Swaps in a minibinder against a Lysobacter beta-lactamase hydrolase domain-containing protein

The surface that the binder covers runs across a helical face of the target, a beta-lactamase hydrolase domain-containing protein from Lysobacter, and onto neighbouring loops, including a proline-rich stretch near the end of the chain. The binder is a 68-residue miniprotein with two helices joined by a loop. Every structure described here is a model, and every statement about binding is a prediction computed from such a model, not a measurement.

Target sequence: MATSIGLAHPVAGDANPADGKTEAATKATPLMNPRPGVYTAGQPVSTEWKSLRKRGITTVVNLRPMKEMGGRDEAKEVRAEGMTYIEVPIFTMQDINDVNAKKLKAALNAANGTPVLVHCASGNRVGGLMALMAAQEENMPAAQALALGKAAGMQSSEARVRELLHLPAAAPMPPAPPTPPAPPAKKD

Starting binder sequence: PLLPPFRGKSRAQLRAWRRWLRWLRRDFNRTMRALLRRFRPGSPEYRAARAALRSWYRRRLRAALRRA

Co-folded model of the target and the binder:
Amino acid sequence: MATSIGLAHPVAGDANPADGKTEAATKATPLMNPRPGVYTAGQPVSTEWKSLRKRGITTVVNLRPMKEMGGRDEAKEVRAEGMTYIEVPIFTMQDINDVNAKKLKAALNAANGTPVLVHCASGNRVGGLMALMAAQEENMPAAQALALGKAAGMQSSEARVRELLHLPAAAPMPPAPPTPPAPPAKKD
Amino acid sequence: PLLPPFRGKSRAQLRAWRRWLRWLRRDFNRTMRALLRRFRPGSPEYRAARAALRSWYRRRLRAALRRA
Repeated sequence: MATSIGLAHPVAGDANPADGKTEAATKATPLMNPRPGVYTAGQPVSTEWKSLRKRGITTVVNLRPMKEMGGRDEAKEVRAEGMTYIEVPIFTMQDINDVNAKKLKAALNAANGTPVLVHCASGNRVGGLMALMAAQEENMPAAQALALGKAAGMQSSEARVRELLHLPAAAPMPPAPPTPPAPPAKKD
Repeated sequence: PLLPPFRGKSRAQLRAWRRWLRWLRRDFNRTMRALLRRFRPGSPEYRAARAALRSWYRRRLRAALRRA
């Protein structure tokens, strides 16, 4: 089943797919490149800004609210490397909306064709907001916008985007088994 | 095929997972077609987008298998 889906290989140059908890993820935050000139990610560590600038990134858009940042002054870190820093805070799924989609579009336009990184904690909010922006601000057909969002990191935010685009819900994953207080070993 | 995470599942649980895996495969194929229609086949942009989608579905599948 898994092999028939064709999920065997990550992007070239990405030695460890999705296993964000692998040794490569420990050393570097995984980058997605869902469209030319736009990179998406979860939270970069402070030592990664130099390498991101070397990729040609000139603008960093942070979707994490200030209160999520735990006192970390990311704006200072990014600007010290000569990059532009823009905030479009997404607190809840309700903040994935037309106002913030317009703000994200404006931030991408302000980069004037130079590469942009858009990040949150895991990439989920980035993927969701990008899908909505593509559909509403770029008139991308909904199926293509969802595909872009997934490529950008969309996970649970997909439900919010499908709702806003008036699309049927995605099929739910079967429920996880209950976490037993007794070990499953008595069944093993 | 019975992967190790599916050992010990009831017939009903296995049917639910088979339906979901079939849906996931169809969703992957549809998503690939939708995204890649915007790119010239064989271009660097096409390859990057395809790889990003493959990575996404692998992570989703792995997360699901950890829960199964």

Each step alters the best design so far and is compared with it. All swaps are in the binder, and the residues listed as contacts belong to the target.

The first step is R58A, in the binder's second helix. The starting design has no reliable placement on the target, so Arg58 has no known partner. The swap is expected to hurt and is dropped. The variant cannot be placed reliably either, leaving no contacts to explain the result.

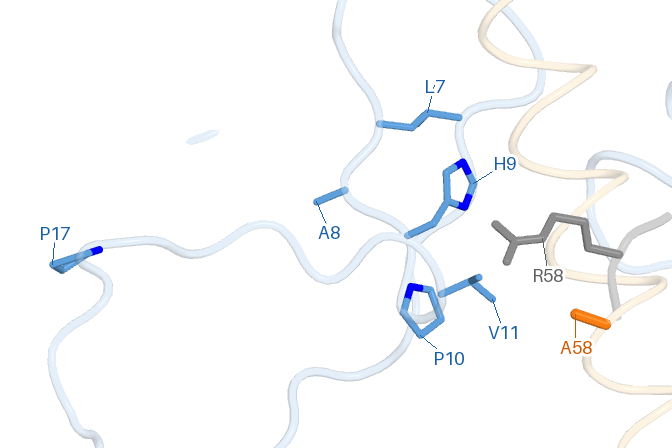
R58A with target Leu7, His9, Pro10 and Val11; in the close-ups, the old side chain is gray, the new one orange and the target's residues blue. The close-ups each come from a single predicted structure, whose polar contacts are dashed; a bond that most other predictions lack is treated as absent in the text.

The second step, Q13Y, replaces a glutamine in the first helix, also without a known partner. Predicted affinity rises, and this variant becomes the best design so far. Tyr13 rests against Pro177 of the target. Aromatic rings stack well on proline, which may help fix the binder against the proline-rich stretch.

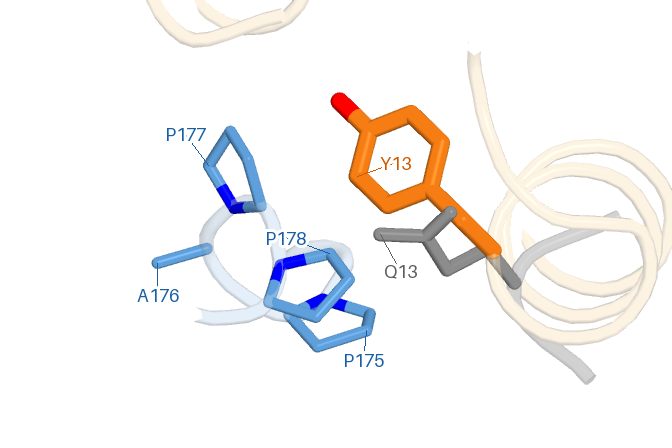
Q13Y with target Pro175, Ala176, Pro177 and Pro178.

Next, D27G removes a first-helix aspartate that forms a salt bridge with target Lys150. The modelled interaction gets weaker, so Asp27 stays. The variant has no dependable binding position. Glycine cannot pair with the lysine and also makes a helix more flexible, and either effect could contribute.

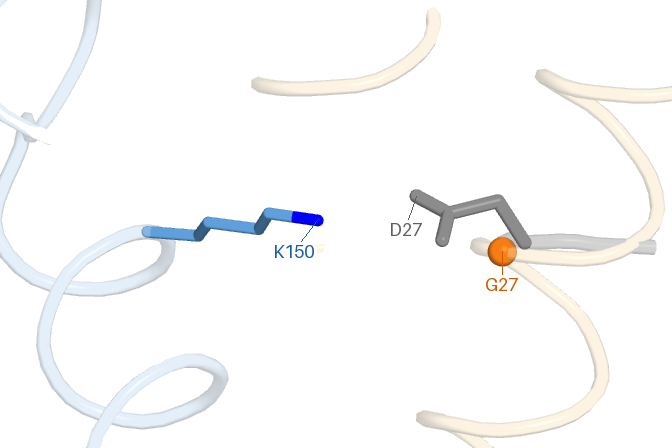
D27G overlaid on the earlier design's pose, with target Lys150.

In the second helix, L53E changes a leucine lying against target Lys150 and Ala151. This variant is predicted to bind much more weakly and is discarded. Its placement is uncertain. Although a nearby lysine might seem to invite an acid, the site probably needs a nonpolar partner for the alanine and the lysine's hydrocarbon stem, and burying a charge there would be costly.

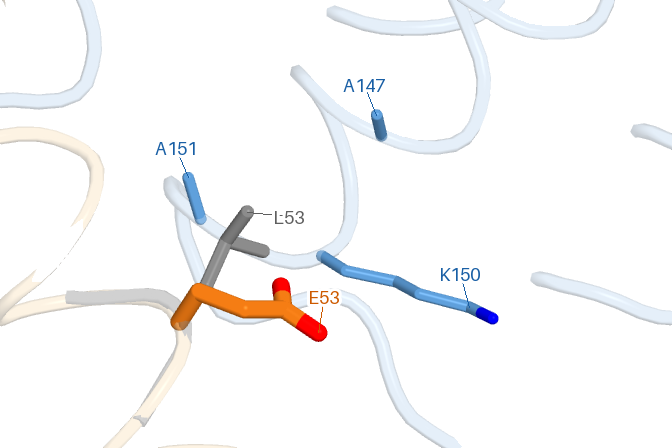
L53E overlaid on the earlier design's pose, with target Ala147, Lys150 and Ala151.

A34G takes the methyl group from a first-helix alanine that sits against target Ala143 and Gln144. Predicted affinity falls, and Ala34 is retained. The model no longer settles on a clear arrangement. The methyl group likely fills a small space between the two proteins while also steadying its own helix.

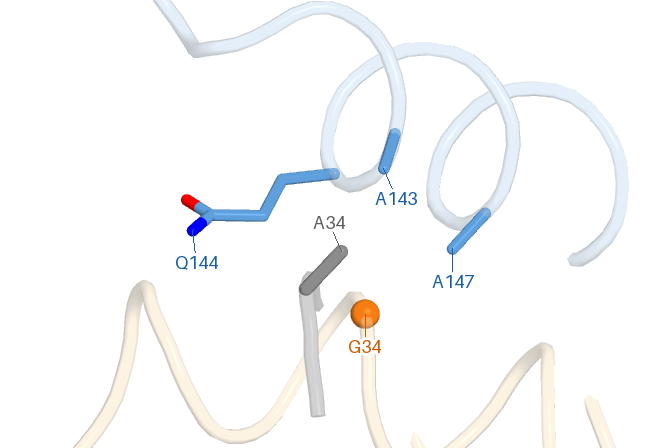
A34G with target Ala143, Gln144 and Ala147.

The following step, E45R+A48T, alters the early part of the second helix, where Glu45 leans on target Pro36 and Ala48 only grazes Asn33. Together the swaps are expected to hurt, and neither is kept. No trustworthy contacts emerge. The charge reversal or threonine's poorer fit to a helix could be responsible, but this step cannot separate them.

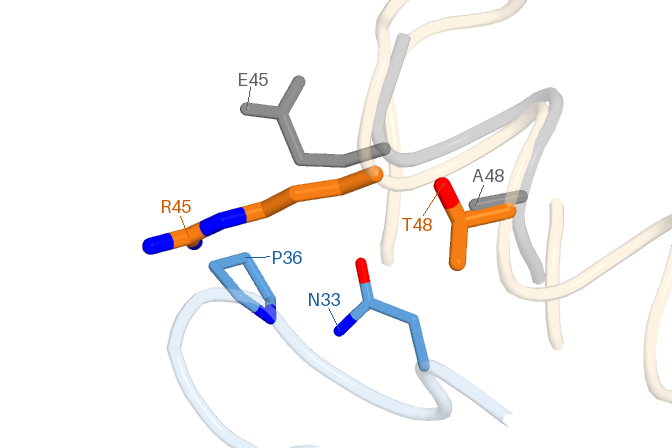
E45R+A48T overlaid on the earlier design's pose, with target Asn33 and Pro36.

W23T puts a small polar residue in place of a first-helix tryptophan that covers target Ala171. The modelled interaction gets far weaker, and Trp23 remains. The binder loses its defined position, possibly because threonine cannot supply the broad surface of the indole ring.

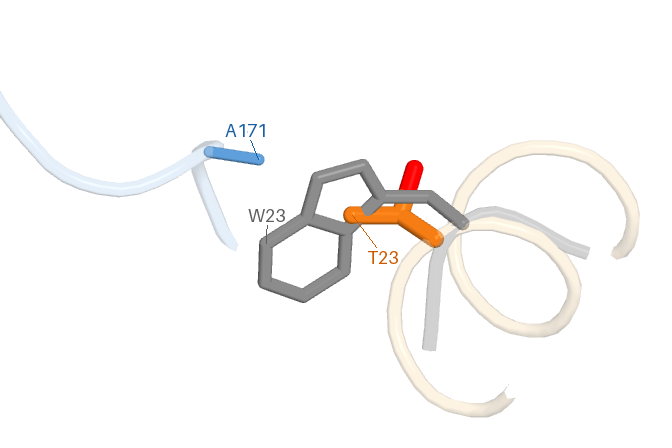
W23T overlaid on the earlier design's pose, with target Ala171.

W23A replaces the same tryptophan, still against target Ala171, with a small nonpolar residue. Predicted affinity again falls sharply, and the swap is dropped. This variant also lacks a clear placement. Because alanine suits helices and has no hydroxyl, the likeliest common cause of both results is the missing ring.

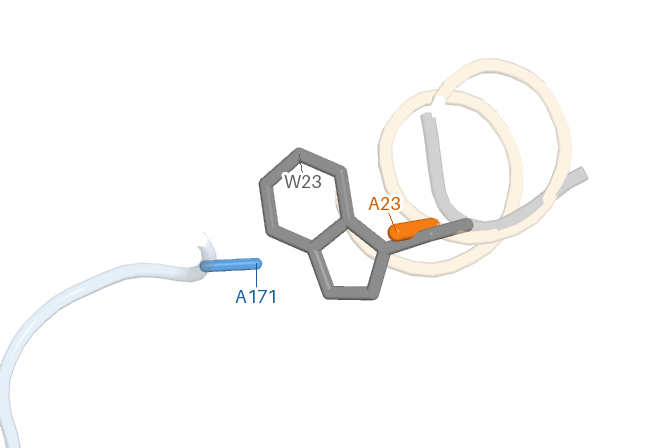
W23A overlaid on the earlier design's pose, with target Ala171.

In R60M, an uncharged chain replaces a second-helix arginine that only brushes target Gln155 and Met173. The variant is predicted to bind far more weakly, so Arg60 stays. Its position is unresolved, and such light contacts do not account for so large a change. Lost attraction to the target's nearby Glu158 is one possibility.

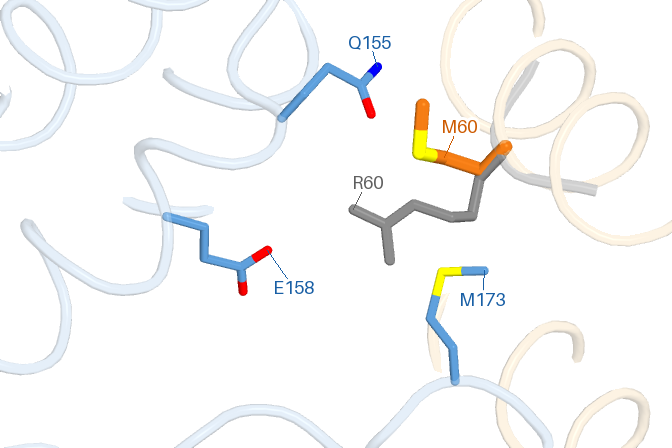
R60M overlaid on the earlier design's pose, with target Gln155, Glu158 and Met173.

L35V shortens a first-helix leucine that nestles against target Ala147 and Leu148. The swap is expected to hurt and is not carried forward. The model gives no firm contacts for valine, which is still nonpolar but has less reach and branches close to the backbone, a shape that helices tolerate less well. Either difference might matter.

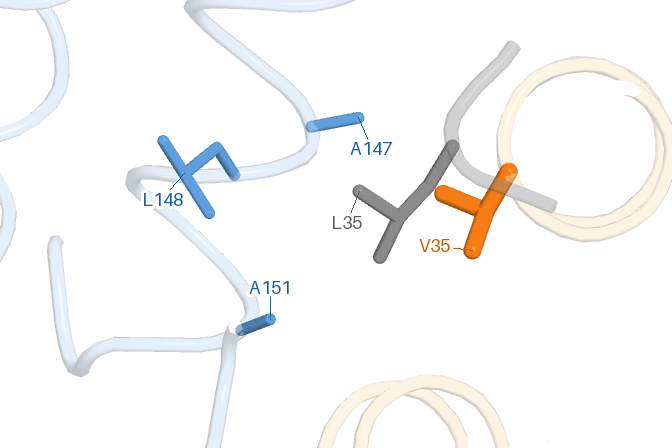
L35V overlaid on the earlier design's pose, with target Ala147, Leu148 and Ala151.

Y13L+R67Y changes a residue in each helix. Tyr13 lies on target Pro177, while Arg67 lies along Met173 and hydrogen bonds to the backbone of Pro174. The modelled interaction gets weaker, and both residues stay as they were. The variant has no convincing placement. Losing the ring on proline or losing arginine's hydrogen bond could explain this, and neither swap can be singled out.

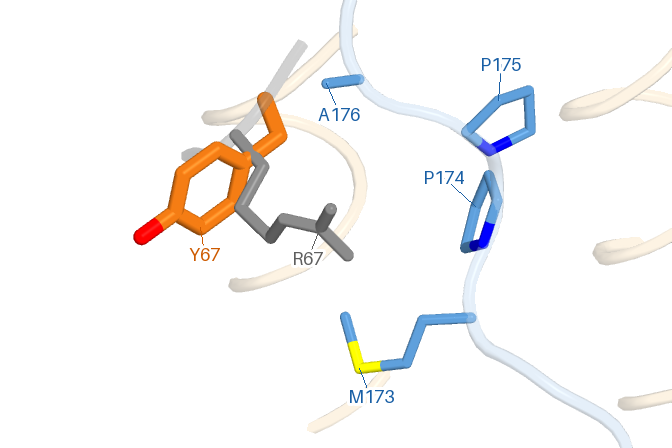
The R67Y swap of Y13L+R67Y overlaid on the earlier design's pose, with target Met173, Pro174, Pro175 and Ala176.

W56F changes a second-helix tryptophan that presses on target Lys150 and Gln155 and hydrogen bonds to the backbone of Met154. The variant is predicted to bind much more tightly and becomes the best design so far. Phe56 gives up the hydrogen bond but lies against all of these residues, and the binder shifts. Binder Ala16 now meets target Pro174. Binder Trp20 comes to rest on Ala171 and moves its hydrogen bond from the backbone of Pro172 to that of Ala171, while binder Arg38 loses a hydrogen bond to Gln144. The smaller ring may let the whole binder seat better.

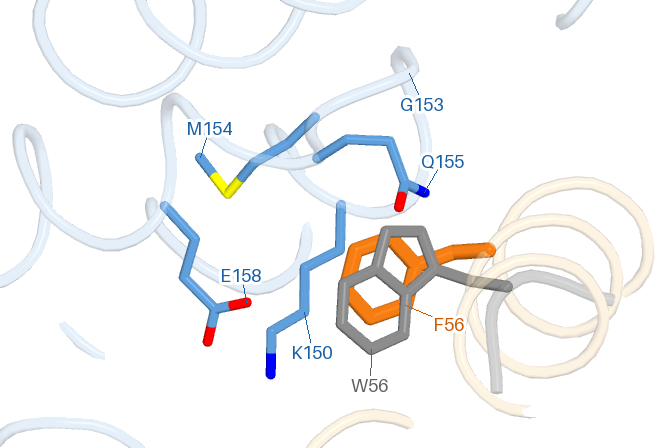
W56F with target Lys150, Met154, Gln155 and Glu158.

One helical turn away, A52G trims an alanine in contact with target Met32 and Ala151. Predicted affinity rises, and the swap is carried forward. Gly52 makes only faint contact with Met32, Lys150 and Ala151. Binder Arg38 regains its hydrogen bond to Gln144, and binder Ala16 leaves Pro174. The gain may come from extra room for the helix to settle, though the contacts do not establish this.

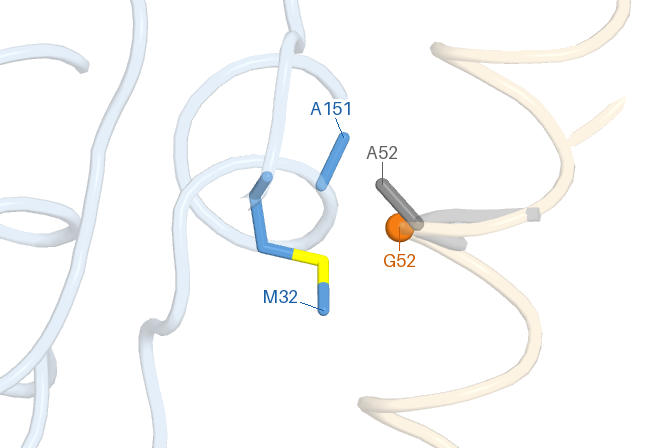
A52G with target Met32 and Ala151.

In the loop between the helices, F39Y adds a hydroxyl to a phenylalanine resting on target Pro36. The modelled interaction gets much weaker, and the swap is set aside. The binder can no longer be placed with confidence. Perhaps the hydroxyl finds no room or partner in these surroundings, but no contacts are available to show it.

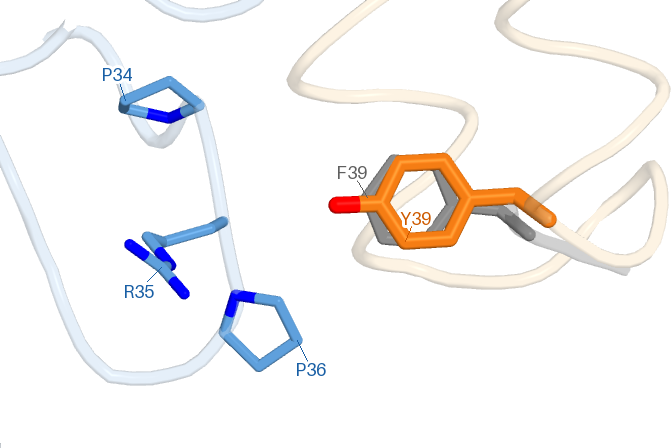
F39Y overlaid on the earlier design's pose, with target Pro34, Arg35 and Pro36.

R38L+F39Y combines that swap with one at the end of the first helix. Beforehand, Arg38 hydrogen bonds to target Gln144 and Phe39 rests on Pro36. The pair is expected to help and gives the new best design so far. Leu38 lies against Met140 and Gln144, while Tyr39 hydrogen bonds to the backbone of Pro34 and leans on Arg35 and Pro36. Binder Ala34, Arg37 and Ala49 gain contact with target Ala143, Gln144 and Pro34, respectively, and binder Leu35 leaves Ala147 and Leu148. Given the previous step, leucine appears to let this region rearrange so that the hydroxyl finds a partner. R38L is not tested alone, so whether tyrosine adds anything is unknown.

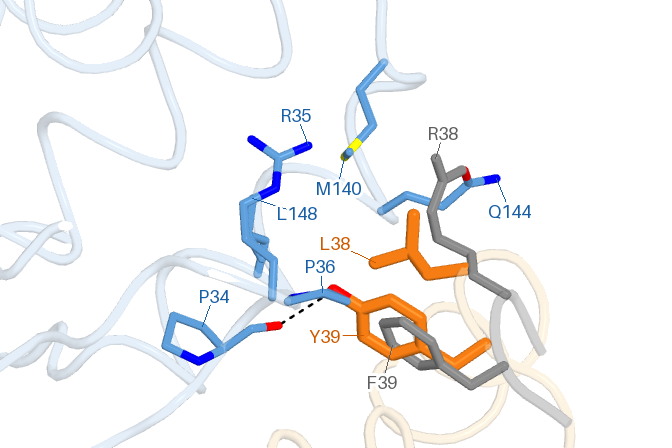
R38L+F39Y with target Pro34, Arg35, Pro36, Met140 and Gln144.

T31W enlarges a first-helix threonine that touches target Ala147 and hydrogen bonds to Lys150. Predicted affinity drops steeply, and Thr31 is kept. The variant has no clear binding position. Tryptophan is probably too bulky to sit so close to the target's helix, and it also removes the hydroxyl that engages the lysine.

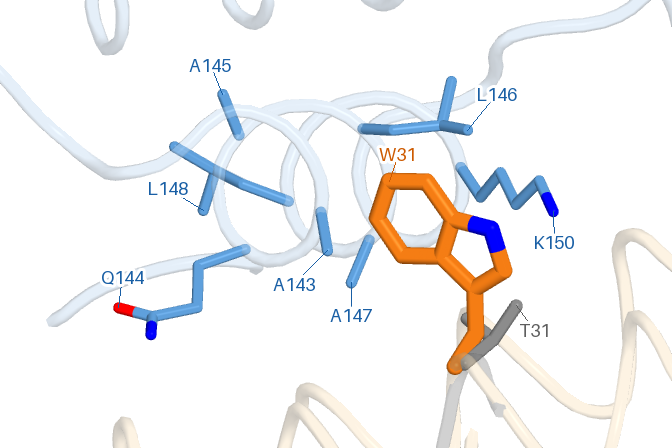
T31W overlaid on the earlier design's pose, with target Ala143, Gln144, Ala147 and Lys150.

K9D reverses the charge of a lysine in the loop before the first helix, where it lies against target Pro177. Predicted affinity is essentially unchanged, and the swap is not adopted. Asp9 has no lasting contact with the target, while binder Tyr13 gains one with Ala176. The lysine's contact seems dispensable, or the new one may offset its loss.

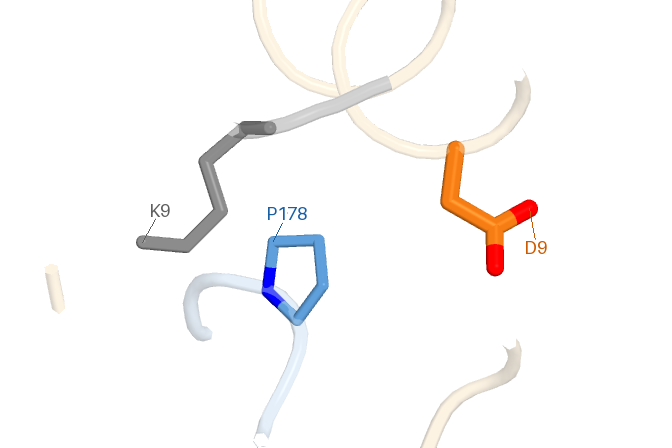
K9D with the earlier binder overlaid on the new pose, beside target Pro178.

The best design overall carries Q13Y+R38L+F39Y+A52G+W56F. It is predicted to bind far more tightly than the starting design, and its modelled interface is well defined.

Final binder sequence: PLLPPFRGKSRAYLRAWRRWLRWLRRDFNRTMRALLRLYRPGSPEYRAARAGLRSFYRRRLRAALRRA

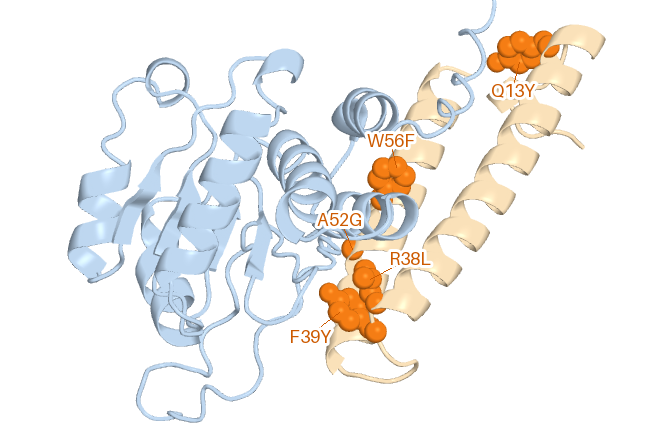
The whole final complex, with the target pale blue, the binder pale orange and the side chains that differ from the start as orange spheres.

On the target's helical face, the predictions favor a close fit around Ala147, Lys150 and Ala151. Binder Asp27 forms salt bridges with Lys150 and Arg162, despite the like charge of nearby Glu158. Binder Thr31 and Tyr57 hydrogen bond to Lys150, and Leu53 and Phe56 lie against it. The binder is favored to have an acid at 27, a compact residue at 31, alanine at 34, leucine at 53, glycine at 52 and phenylalanine over tryptophan at 56. Arginine is preferred at 60, where it now pairs with target Glu158 and hydrogen bonds to the backbone of Gln155.

Along the target's proline-rich stretch, the predictions favor large rings, notably binder Tyr13 on Pro177 and Trp23 on Ala170 and Ala171. Binder Trp17, Trp20 and Arg67 also touch this stretch, though none is tested alone. At the binder's turn, Leu38 with Tyr39 is the preferred combination, reaching target Met140 and the loop from Pro34 to Pro36. The predictions argue against small residues at binder position 23, glycine at 27 or 34, great bulk at 31, valine at 35, an acid at 53, methionine at 60, and tyrosine at 39 while arginine remains at 38.